# Substitutions in a minibinder against a molybdopterin oxidoreductase

The target is a molybdopterin oxidoreductase from Actinomycetota, or possibly one domain of it.

Target sequence: MHLAHYLGLLHRSQNDLADAFRAVRLGHPREPDLYGVCERLAAQCRDQARRLEPFLRRYGPSAPEEPERMHGTLFSGARRGALGLLRDLHDLYLLATECEVSWALIGHAAKGARDEELLDLVRHCGQETAVHLLWLRSRMRQAAPQALVVQAW

Starting binder sequence: MKKLEKLLDKLFDLSEVFGSDGAFEFIRKLLKNNIDDADEFIRYKRKFIKKIQDIYDDIEEALAKS

In silico complex, binder last:
């Protein structure tokens, strides 16, 4: 069981997602709903990463990661226009999905390790991540018609 | 316009496979094979992300030609 490895991946992924939420907020100033929501969700991701840190220490350092595999492959900066917004939201959705998968794997491993404290964290943070995905999915569907009609707004 | 709508539908279908049901099936496969292998998880992620980006590239190309 590589629990330490998945904890490390999730810690990195939550910080990457927080950064991405803030970048999307700043890159789409014509979308006023993004200001409050993306900041709130970014703060939640950052807090989740912070809460993981005691468990990173408990289970030891994560396995080494290849930098190419983790850095800059999914989100490299906000895009422009209506289609750019849809692409950015989809990048956020994929990052949040990665977080969801990682929380689920960690939860399974925590049951095997009988770590009730980690299971409590998984439950709380998993619920938050589910809300992130629901909002992102809804927001993508709201953005899709605009992407078809107006390409470079 | 109908071509663009079909591309978007395909994109959302792929996204939902990865997001909800697909993620649980992927987890089930990892656990069934006793896979603790983060490299396999990363390879699956990259492959899926590439499929989605290819669809977006097709959408952008179609819009540029219209």
């Amino acid at each position: 069981m590589h629990l330490a490895h998945y904890l490390g991946l999730l810690h990195r992924s939550q910080n990457d997602l927080a950064d991405a939420f803030r970048a999307v907020r700043l890159g789409h100033p014509r979308e006023p709903d993004l200001y409050g929501v993306c900041e709130r969700l970014a703060a939640q991701c950052r807090d989740q990463a912070r809460r993981l840190e005691p468990f990173l220490r408990r289970y030891g350092p994560s396995a080494p990661e290849e930098p190419e595999r983790m850095h800059g492959t999914l989100f490299s900066g906000a895009r422009r226009g209506a289609l750019g917004l849809l692409r950015d939201l989809h990048d956020l959705y994929l990052l949040a999905t990665e977080c969801e998968v990682s929380w689920a794997l960690i939860g399974h491993a925590a049951k095997g390790a009988r770590d009730e404290e980690l299971l409590d964290l998984v439950r709380h943070c998993g619920q938050e991540t589910a809300v992130h995905l629901l909002w992102l999915r809804s927001r993508m569907r709201q953005a899709a018609p605009q992407a078809l009609v107006v390409q470079a707004w | 316009m109908k071509k663009l709508e079909k591309l978007l539908d395909k994109l959302f279908d792929l996204s939902e496979v990865f997001g909800s049901d697909g993620a649980f099936e992927f987890i089930r496969k990892l656990l069934k094979n006793n896979i603790d292998d983060a490299d396999e998880f990363i390879r699956y992620k990259r492959k899926f992300i590439k499929k989605i980006q290819d669809i977006y590239d097709d959408i952008e190309e179609a819009l540029a030609k219209s």

All structures and binding effects described here are computed predictions, not experimental measurements.

## Lys45 to His, Arg46 to Lys

Does changing Lys45 to His and Arg46 to Lys in the binder's second helix sacrifice binding strength?

Result: No, predicted strength is about the same. His45 gives up lysine's salt bridge to target Glu98 and instead rests against Met70, Thr97 and Glu98. Lys46 forms a salt bridge with target Glu68, while binder Asp39 loses one with Arg69. Gains and losses may cancel. The starting design remains the parent, the best design so far, on which the next variant is built.

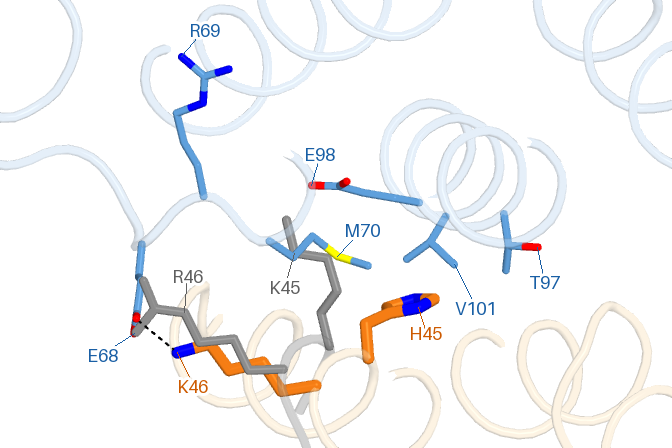
Lys45 to His and Arg46 to Lys near target Glu68, Met70 and Glu98, with old side chains gray, new ones orange and target residues blue. Throughout, dashed lines are the polar contacts of just the one model drawn; the text goes by what most predictions agree on, which may be fewer bonds.

## Ser15 to Thr, Gly22 to Leu, Phe26 to His

Would Ser15 to Thr, Gly22 to Leu and Phe26 to His, all in the first helix, disrupt binding to the target?

Result: No, they greatly enhance predicted binding. Thr15 keeps serine's hydrogen bond to target His90 and, one methyl group larger, also fits against His90 and Tyr93. Positions 22 and 26 had no lasting contacts; now Leu22 meets target Glu98 and Val101, and His26 meets Tyr6 and Leu105. The binder repositions, shedding some other contacts. Better surface coverage plausibly explains the gain, though no substitution can be singled out. This variant becomes the parent.

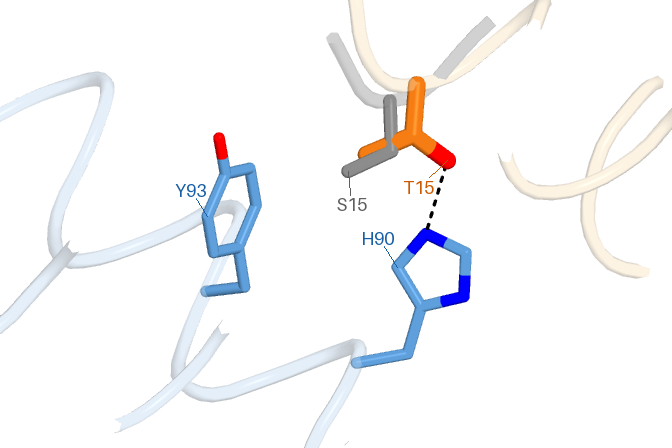
Ser15 to Thr beside target His90 and Tyr93.

## Tyr56 to Phe, Ser66 to His

After Tyr56 to Phe in the second helix and Ser66 to His at the tail, does the binder bind the target more or less avidly?

Result: More avidly, the prediction suggests. Phe56 loses tyrosine's hydrogen bond to target His90 but keeps its ring against Leu83, Leu86, Arg87 and His90. His66 only grazes target Ala152. The hydroxyl appears dispensable in this partly nonpolar pocket, although the gain belongs to the pair. Both substitutions are carried forward.

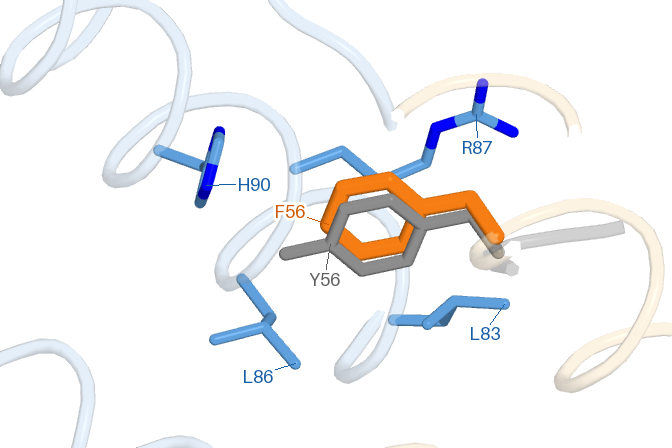
Tyr56 to Phe among target Leu83, Leu86, Arg87 and His90.

## Leu11 to His, Phe56 to Leu

Do Leu11 to His in the first helix and Phe56 to Leu in the second sacrifice binding strength?

Result: Yes, predicted strength falls sharply, and the binder cannot be placed reliably. In the parent, both residues touch target His90. Histidine makes one position more polar, while leucine removes the broad ring from the other. Either could undermine this patch. The parent is kept.

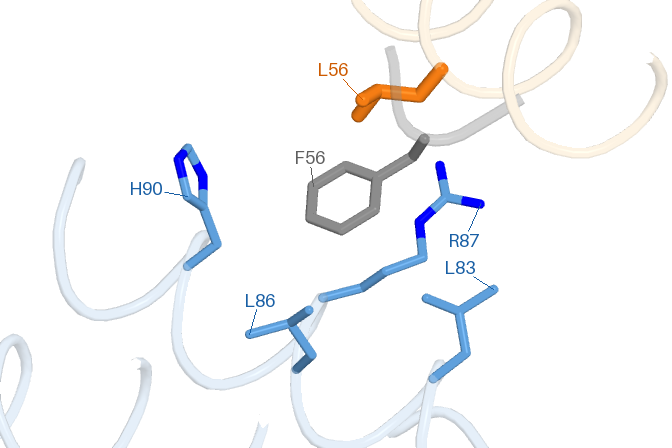
Phe56 to Leu, overlaid on the parent's pose, with target Leu83, Leu86, Arg87 and His90.

## Ala38 to Phe, Leu63 to Val

Would Ala38 to Phe and Leu63 to Val, at opposite ends of the second helix, disrupt binding?

Result: Yes, predicted binding is badly disrupted. Ala38 lay against target Pro67, whereas the bulkier Phe38 reaches Tyr6 and Met70. The shorter Val63 keeps target Gln151 but loses Leu148. The binder moves, and its Phe18 and Leu30 lose contacts too. A new aromatic contact may not repay losses elsewhere. Neither substitution is retained.

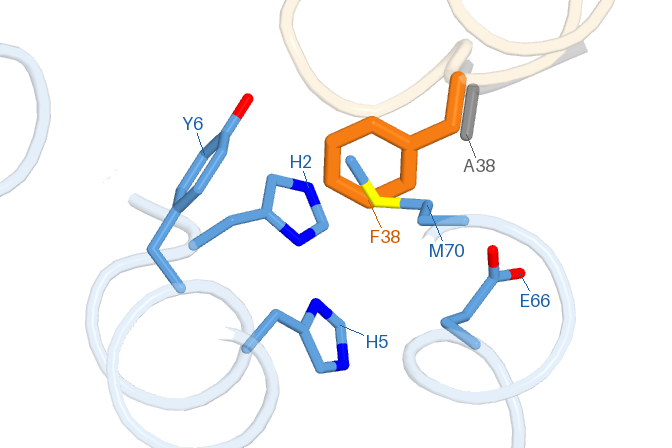
Ala38 to Phe near target Tyr6 and Met70, with the parent overlaid on the new pose.

## Ala23 to Gly, Ala38 to Phe

After Ala23 to Gly in the first helix and Ala38 to Phe in the second, does the binder bind more or less avidly?

Result: Much less avidly, according to the model. Gly23 loses alanine's contact with target Val101, and glycine also tends to loosen helices. Phe38 now lies against target Tyr6, Leu9 and Leu105. The binder settles differently, drawing its Leu22 away from Glu98 and Val101, which may explain the loss. The parent stands.

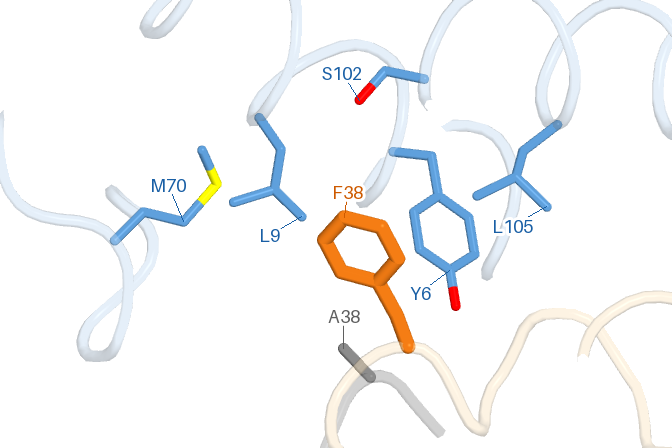
Ala38 to Phe near target Tyr6, Leu9 and Leu105, with the parent overlaid on the new pose.

## Leu30 to Glu, Phe48 to Trp, Phe56 to Glu

Does combining Leu30 to Glu, Phe48 to Trp and Phe56 to Glu sacrifice binding strength?

Result: Yes, the predicted loss is large, with no dependable binding arrangement. In the parent, first-helix Leu30 touches target His2 and Tyr6, while second-helix Phe48 covers Leu94 and Phe56 fills its pocket. Burying charged glutamates is probably costly, even with target Arg87 nearby, and tryptophan may be too bulky. The variant is discarded.

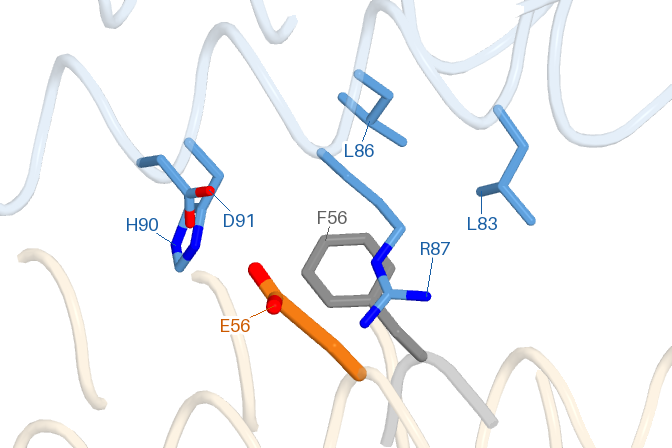
Phe56 to Glu with target Leu83, Leu86, Arg87, His90 and Asp91.

## Phe12 to Glu, Ile59 to Leu

Would Phe12 to Glu in the first helix and Ile59 to Leu in the second disrupt binding?

Result: Yes, severely in the prediction, which yields no trustworthy complex. The parent's Phe12 spreads across target Met140, Arg141 and Ala144, and Ile59 touches Leu83. Glutamate might pair with the arginine but cannot replace a nonpolar ring, making it a likelier cause than the conservative leucine. The parent is unchanged.

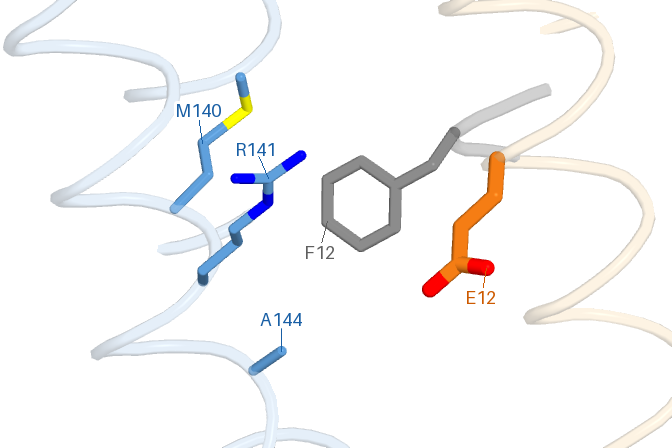
Phe12 to Glu beside target Met140, Arg141 and Ala144.

## Ile35 to Arg, Lys45 to Arg, Ile49 to Val

After Ile35 to Arg, Lys45 to Arg and Ile49 to Val in the second helix, does the binder bind more or less avidly?

Result: Less avidly, by prediction. Arg35 loses isoleucine's contact with target His2. Arg45 preserves the Glu98 salt bridge but turns from target Glu68 and Met70 toward Gly72 and Leu74. Ile49 covered target Met70, Thr73 and Leu74, whereas the smaller valine just brushes Leu74. Thinner nonpolar contact is a reasonable explanation. None is carried forward.

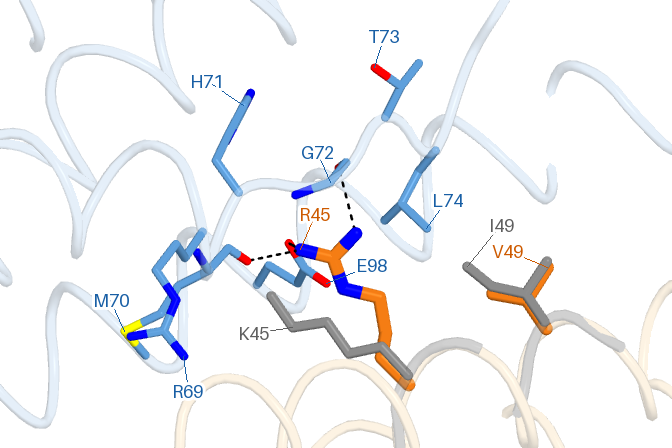
Lys45 to Arg and Ile49 to Val near target Met70, Gly72, Leu74 and Glu98.

## Lys29 to Phe, Ala38 to Phe

Do Lys29 to Phe, late in the first helix, and Ala38 to Phe sacrifice binding strength?

Result: No, modelled strength is roughly preserved. Phe29 forfeits lysine's salt bridge to target Glu68 and only skims His5 and Tyr6. Phe38 trades target Pro67 for His5, Glu66 and Met70. Phenylalanine at 38 is thus tolerable, and its effect seems to depend on the accompanying changes. Without a gain, the parent stays.

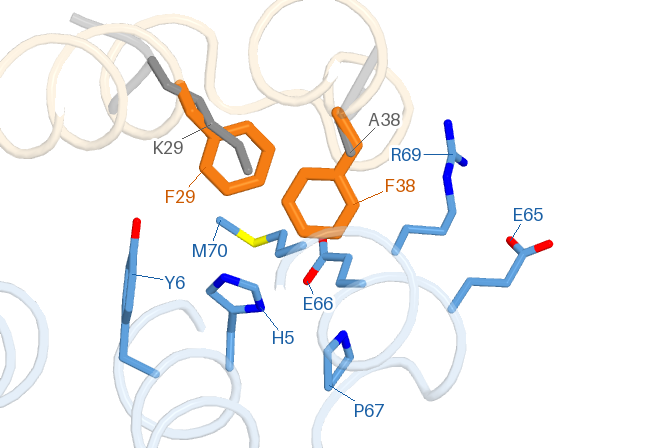
Ala38 to Phe and Lys29 to Phe near target His5, Tyr6, Glu66 and Met70.

## Phe41 to Met, Ile52 to Asn

Would Phe41 to Met and Ile52 to Asn in the second helix disrupt binding?

Result: Yes, predicted binding deteriorates greatly, and the binder's placement becomes uncertain. The parent's Phe41 leans on target Glu68 and its Ile52 on His90. Methionine stays nonpolar, but asparagine puts a polar amide where a hydrocarbon covered the histidine ring, so it is the stronger suspect. Both are dropped.

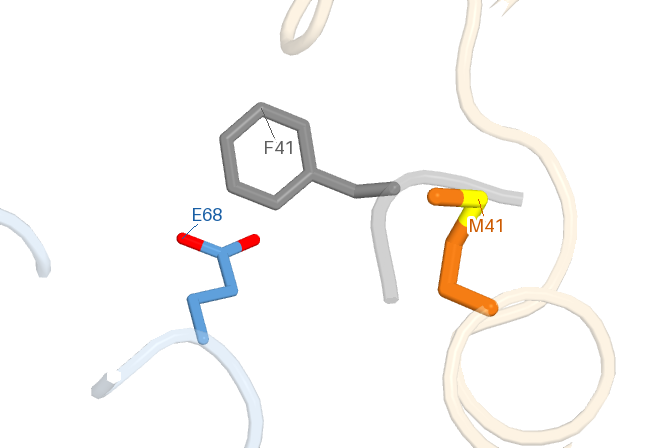
Phe41 to Met beside target Glu68, overlaid on the parent's pose.

## Leu22 to Asn, Leu30 to Phe, Ile35 to Leu

After Leu22 to Asn, Leu30 to Phe and Ile35 to Leu, does the binder bind more or less avidly?

Result: Far less avidly, the model indicates. In the first helix, Asn22 loses target Glu98 and Val101, and Phe30 loses His2 and Tyr6. Leu35 keeps His2 and adds Tyr6, but the binder shifts and its His26 no longer hydrogen bonds to Tyr6. The original leucines seem better fitted to these surfaces. The parent remains.

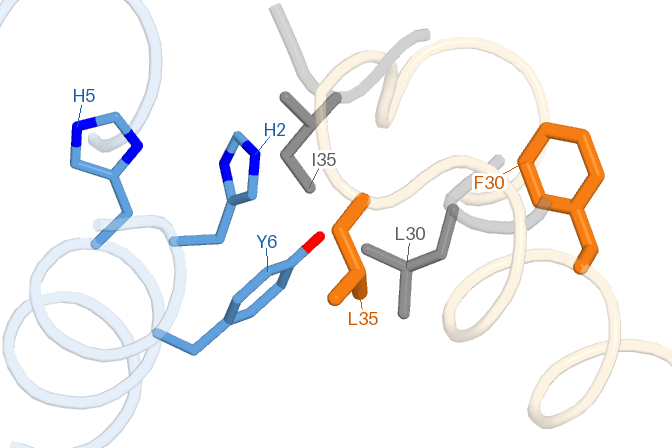
Ile35 to Leu and Leu30 to Phe near target His2, His5 and Tyr6.

## Ile52 to Asn, Phe56 to Tyr

Do Ile52 to Asn and Phe56 to Tyr, a helical turn apart, sacrifice binding strength?

Result: Yes, predicted strength drops steeply, and no credible pose emerges. Both parent residues contact target His90. Tyrosine occupied this pocket in earlier designs, whereas Asn52 has now appeared in two variants that cannot be placed. This suggests that position 52 needs a nonpolar side chain. The variant is set aside.

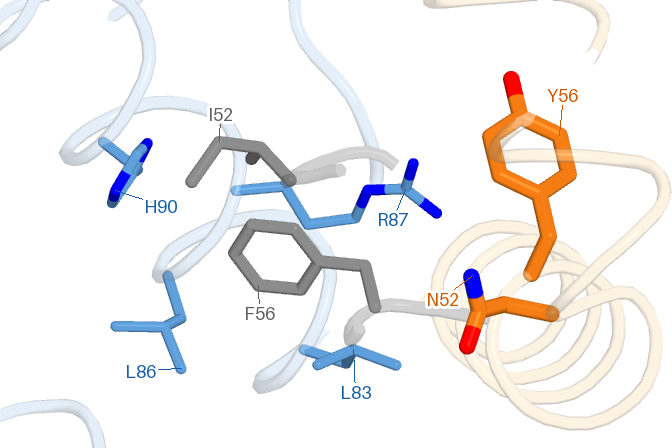
Phe56 to Tyr and Ile52 to Asn, overlaid on the parent's pose, with target Leu83, Leu86, Arg87 and His90.

## Glu16 to Gln, Phe18 to Val, Phe56 to Ile

Would Glu16 to Gln, Phe18 to Val and Phe56 to Ile disrupt binding?

Result: Yes, the computed disruption is severe, leaving no reliable complex. In the first helix, glutamine removes the charge that paired with target Arg137, and valine replaces a ring spanning Met70, Leu94 and Thr97. Isoleucine removes the ring from the pocket beside target His90. Any of these could matter. The parent is retained.

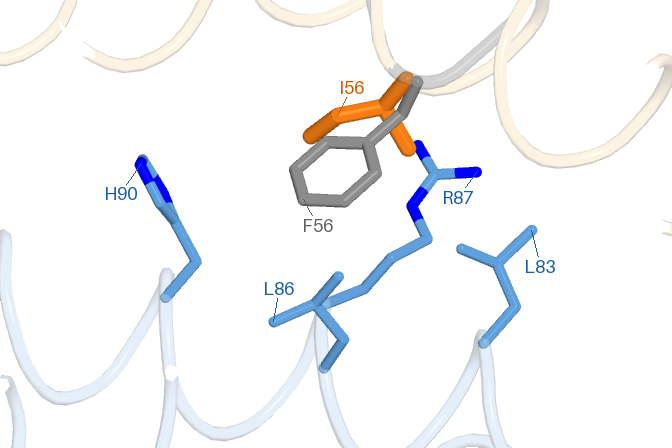
Phe56 to Ile, overlaid on the parent's pose, with target Leu83, Leu86, Arg87 and His90.

## Asn33 to Gly, Gln53 to Asn

After Asn33 to Gly in the connecting loop and Gln53 to Asn in the second helix, does the binder bind more or less avidly?

Result: More avidly, as modelled. Gln53 hardly met target Arg87, whereas the shorter Asn53 hydrogen bonds to it. Position 33 has no persistent target contact before or after, though glycine could ease the turn between helices. Either may contribute. This variant becomes the parent.

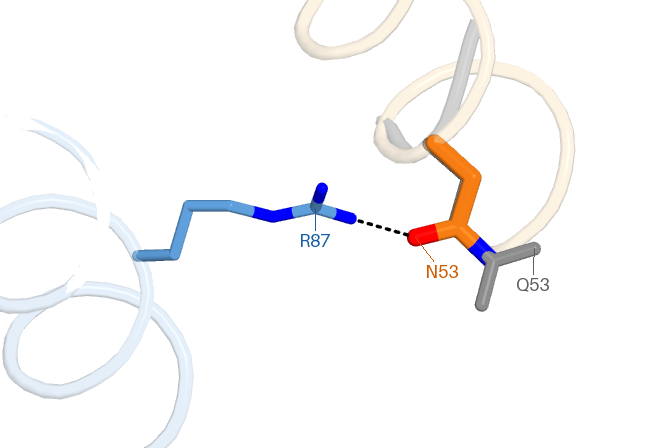
Gln53 to Asn beside target Arg87.

## Lys29 to Phe, Ala38 to Phe, Phe41 to Ile

Does combining Lys29 to Phe, Ala38 to Phe and Phe41 to Ile sacrifice binding strength?

Result: No, predicted strength improves. In this parent, Lys29 only brushes target His5 and Tyr6, and neither Ala38 nor Phe41 holds a contact. Now Phe29 rests on target His2, Phe38 lies against Glu66, Arg69 and Met70, and Ile41 lightly touches Met70. The two phenylalanines were neutral earlier, so the smaller Ile41 may make room for Phe38, although the parent has also changed since then. All three are carried forward.

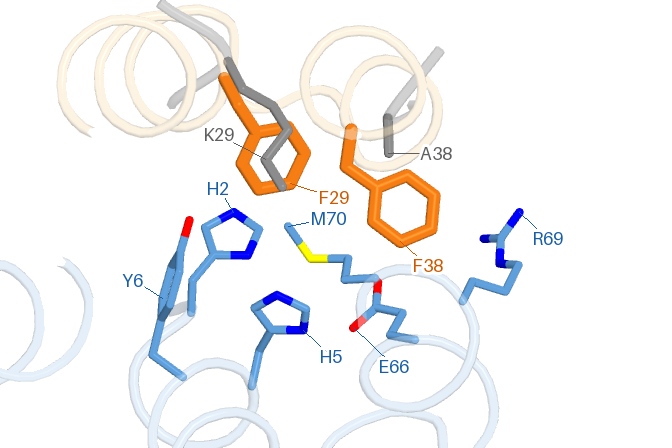
Ala38 to Phe and Lys29 to Phe near target His2, Glu66, Arg69 and Met70.

## Asp9 to Asn, Phe18 to Met, Lys32 to Asn

Would Asp9 to Asn, Phe18 to Met and Lys32 to Asn in the first helix disrupt binding?

Result: Yes, predicted binding is much weaker. Positions 9 and 32 have no stable target contacts in either design. Met18 keeps target Leu94 and Thr97 but loses phenylalanine's contact with Glu98. New contacts appear elsewhere, so the contacts alone do not explain so large a drop. The parent is kept.

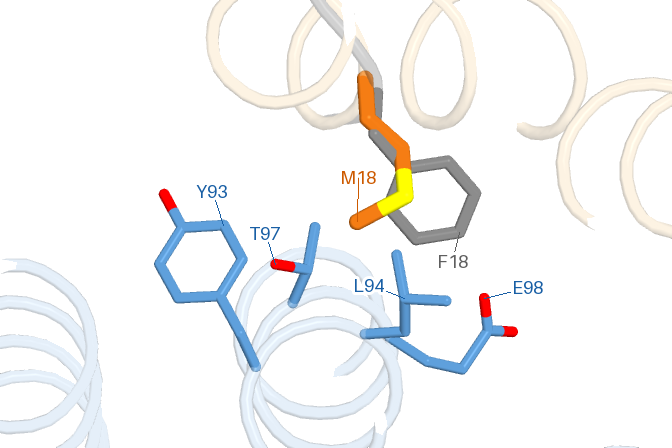
Phe18 to Met near target Tyr93, Leu94, Thr97 and Glu98.

## Phe18 to Met, Arg46 to Lys, Asp54 to Lys

After Phe18 to Met, Arg46 to Lys and Asp54 to Lys, does the binder bind more or less avidly?

Result: Much less avidly, in the model. Second-helix positions 46 and 54 hold no target contact before or after, while Met18 again loses target Glu98. The same outcome with different companions points to Met18, perhaps because a flexible chain fills this site less well than a flat ring. The parent stands.

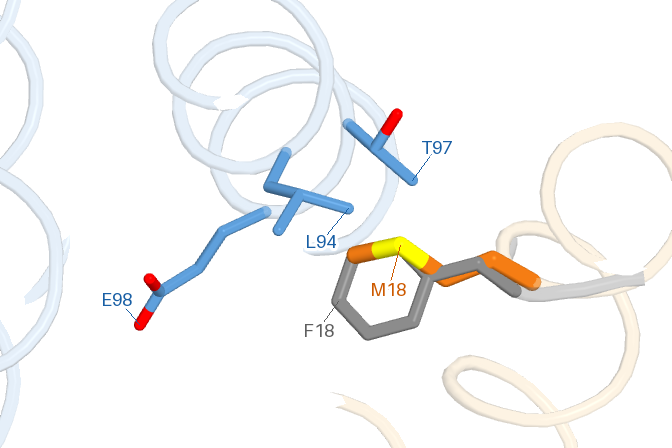
Phe18 to Met beside target Leu94, Thr97 and Glu98.

## What the target wants from a binder

The best design overall is the variant that added Phe29, Phe38 and Ile41. It also inherits Thr15, Leu22, His26, Gly33, Asn53, Phe56 and His66. Its interface is modelled with confidence, and it is predicted to bind far better than the starting design.

Final binder sequence: MKKLEKLLDKLFDLTEVFGSDLAFEHIRFLLKGNIDDFDEIIRYKRKFIKKINDIFDDIEEALAKH

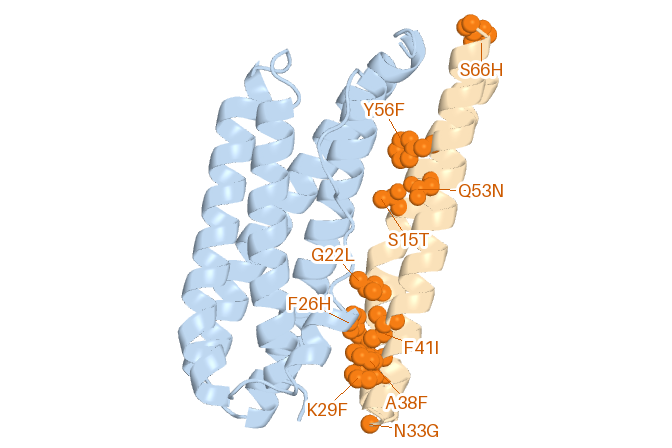
The final complex, with the target pale blue, the binder pale orange and side chains that differ from the start as orange spheres.

The predictions favor a largely nonpolar face anchored by binder rings: Phe12 against target Met140, Arg141 and Ala144; Phe18 across Leu94, Thr97 and Glu98; and Phe56 among Leu83, Leu86, Arg87 and His90. They also favor aliphatic side chains, with binder Leu11 and Ile52 on target His90, Leu22 on Val101, Leu30 on His2 and Tyr6, and Ile49 on Leu74. Binder Phe38 helps cover target Met70, but its benefit depends on context.

The favored polar residues have specific partners. Binder Thr15, His26 and Asn53 hydrogen bond to target His90, Tyr6 and Arg87 respectively, while binder Glu16 and Lys45 form salt bridges with Arg137 and Glu98.

Since substitutions came in groups, individual assignments remain inferences. With that caveat, the predictions argue against replacing the anchoring rings with aliphatic or charged side chains, putting polar residues at binder positions 11, 22, 30 or 52, and shrinking side chains that already fit, such as Ala23, Ile49 and Leu63.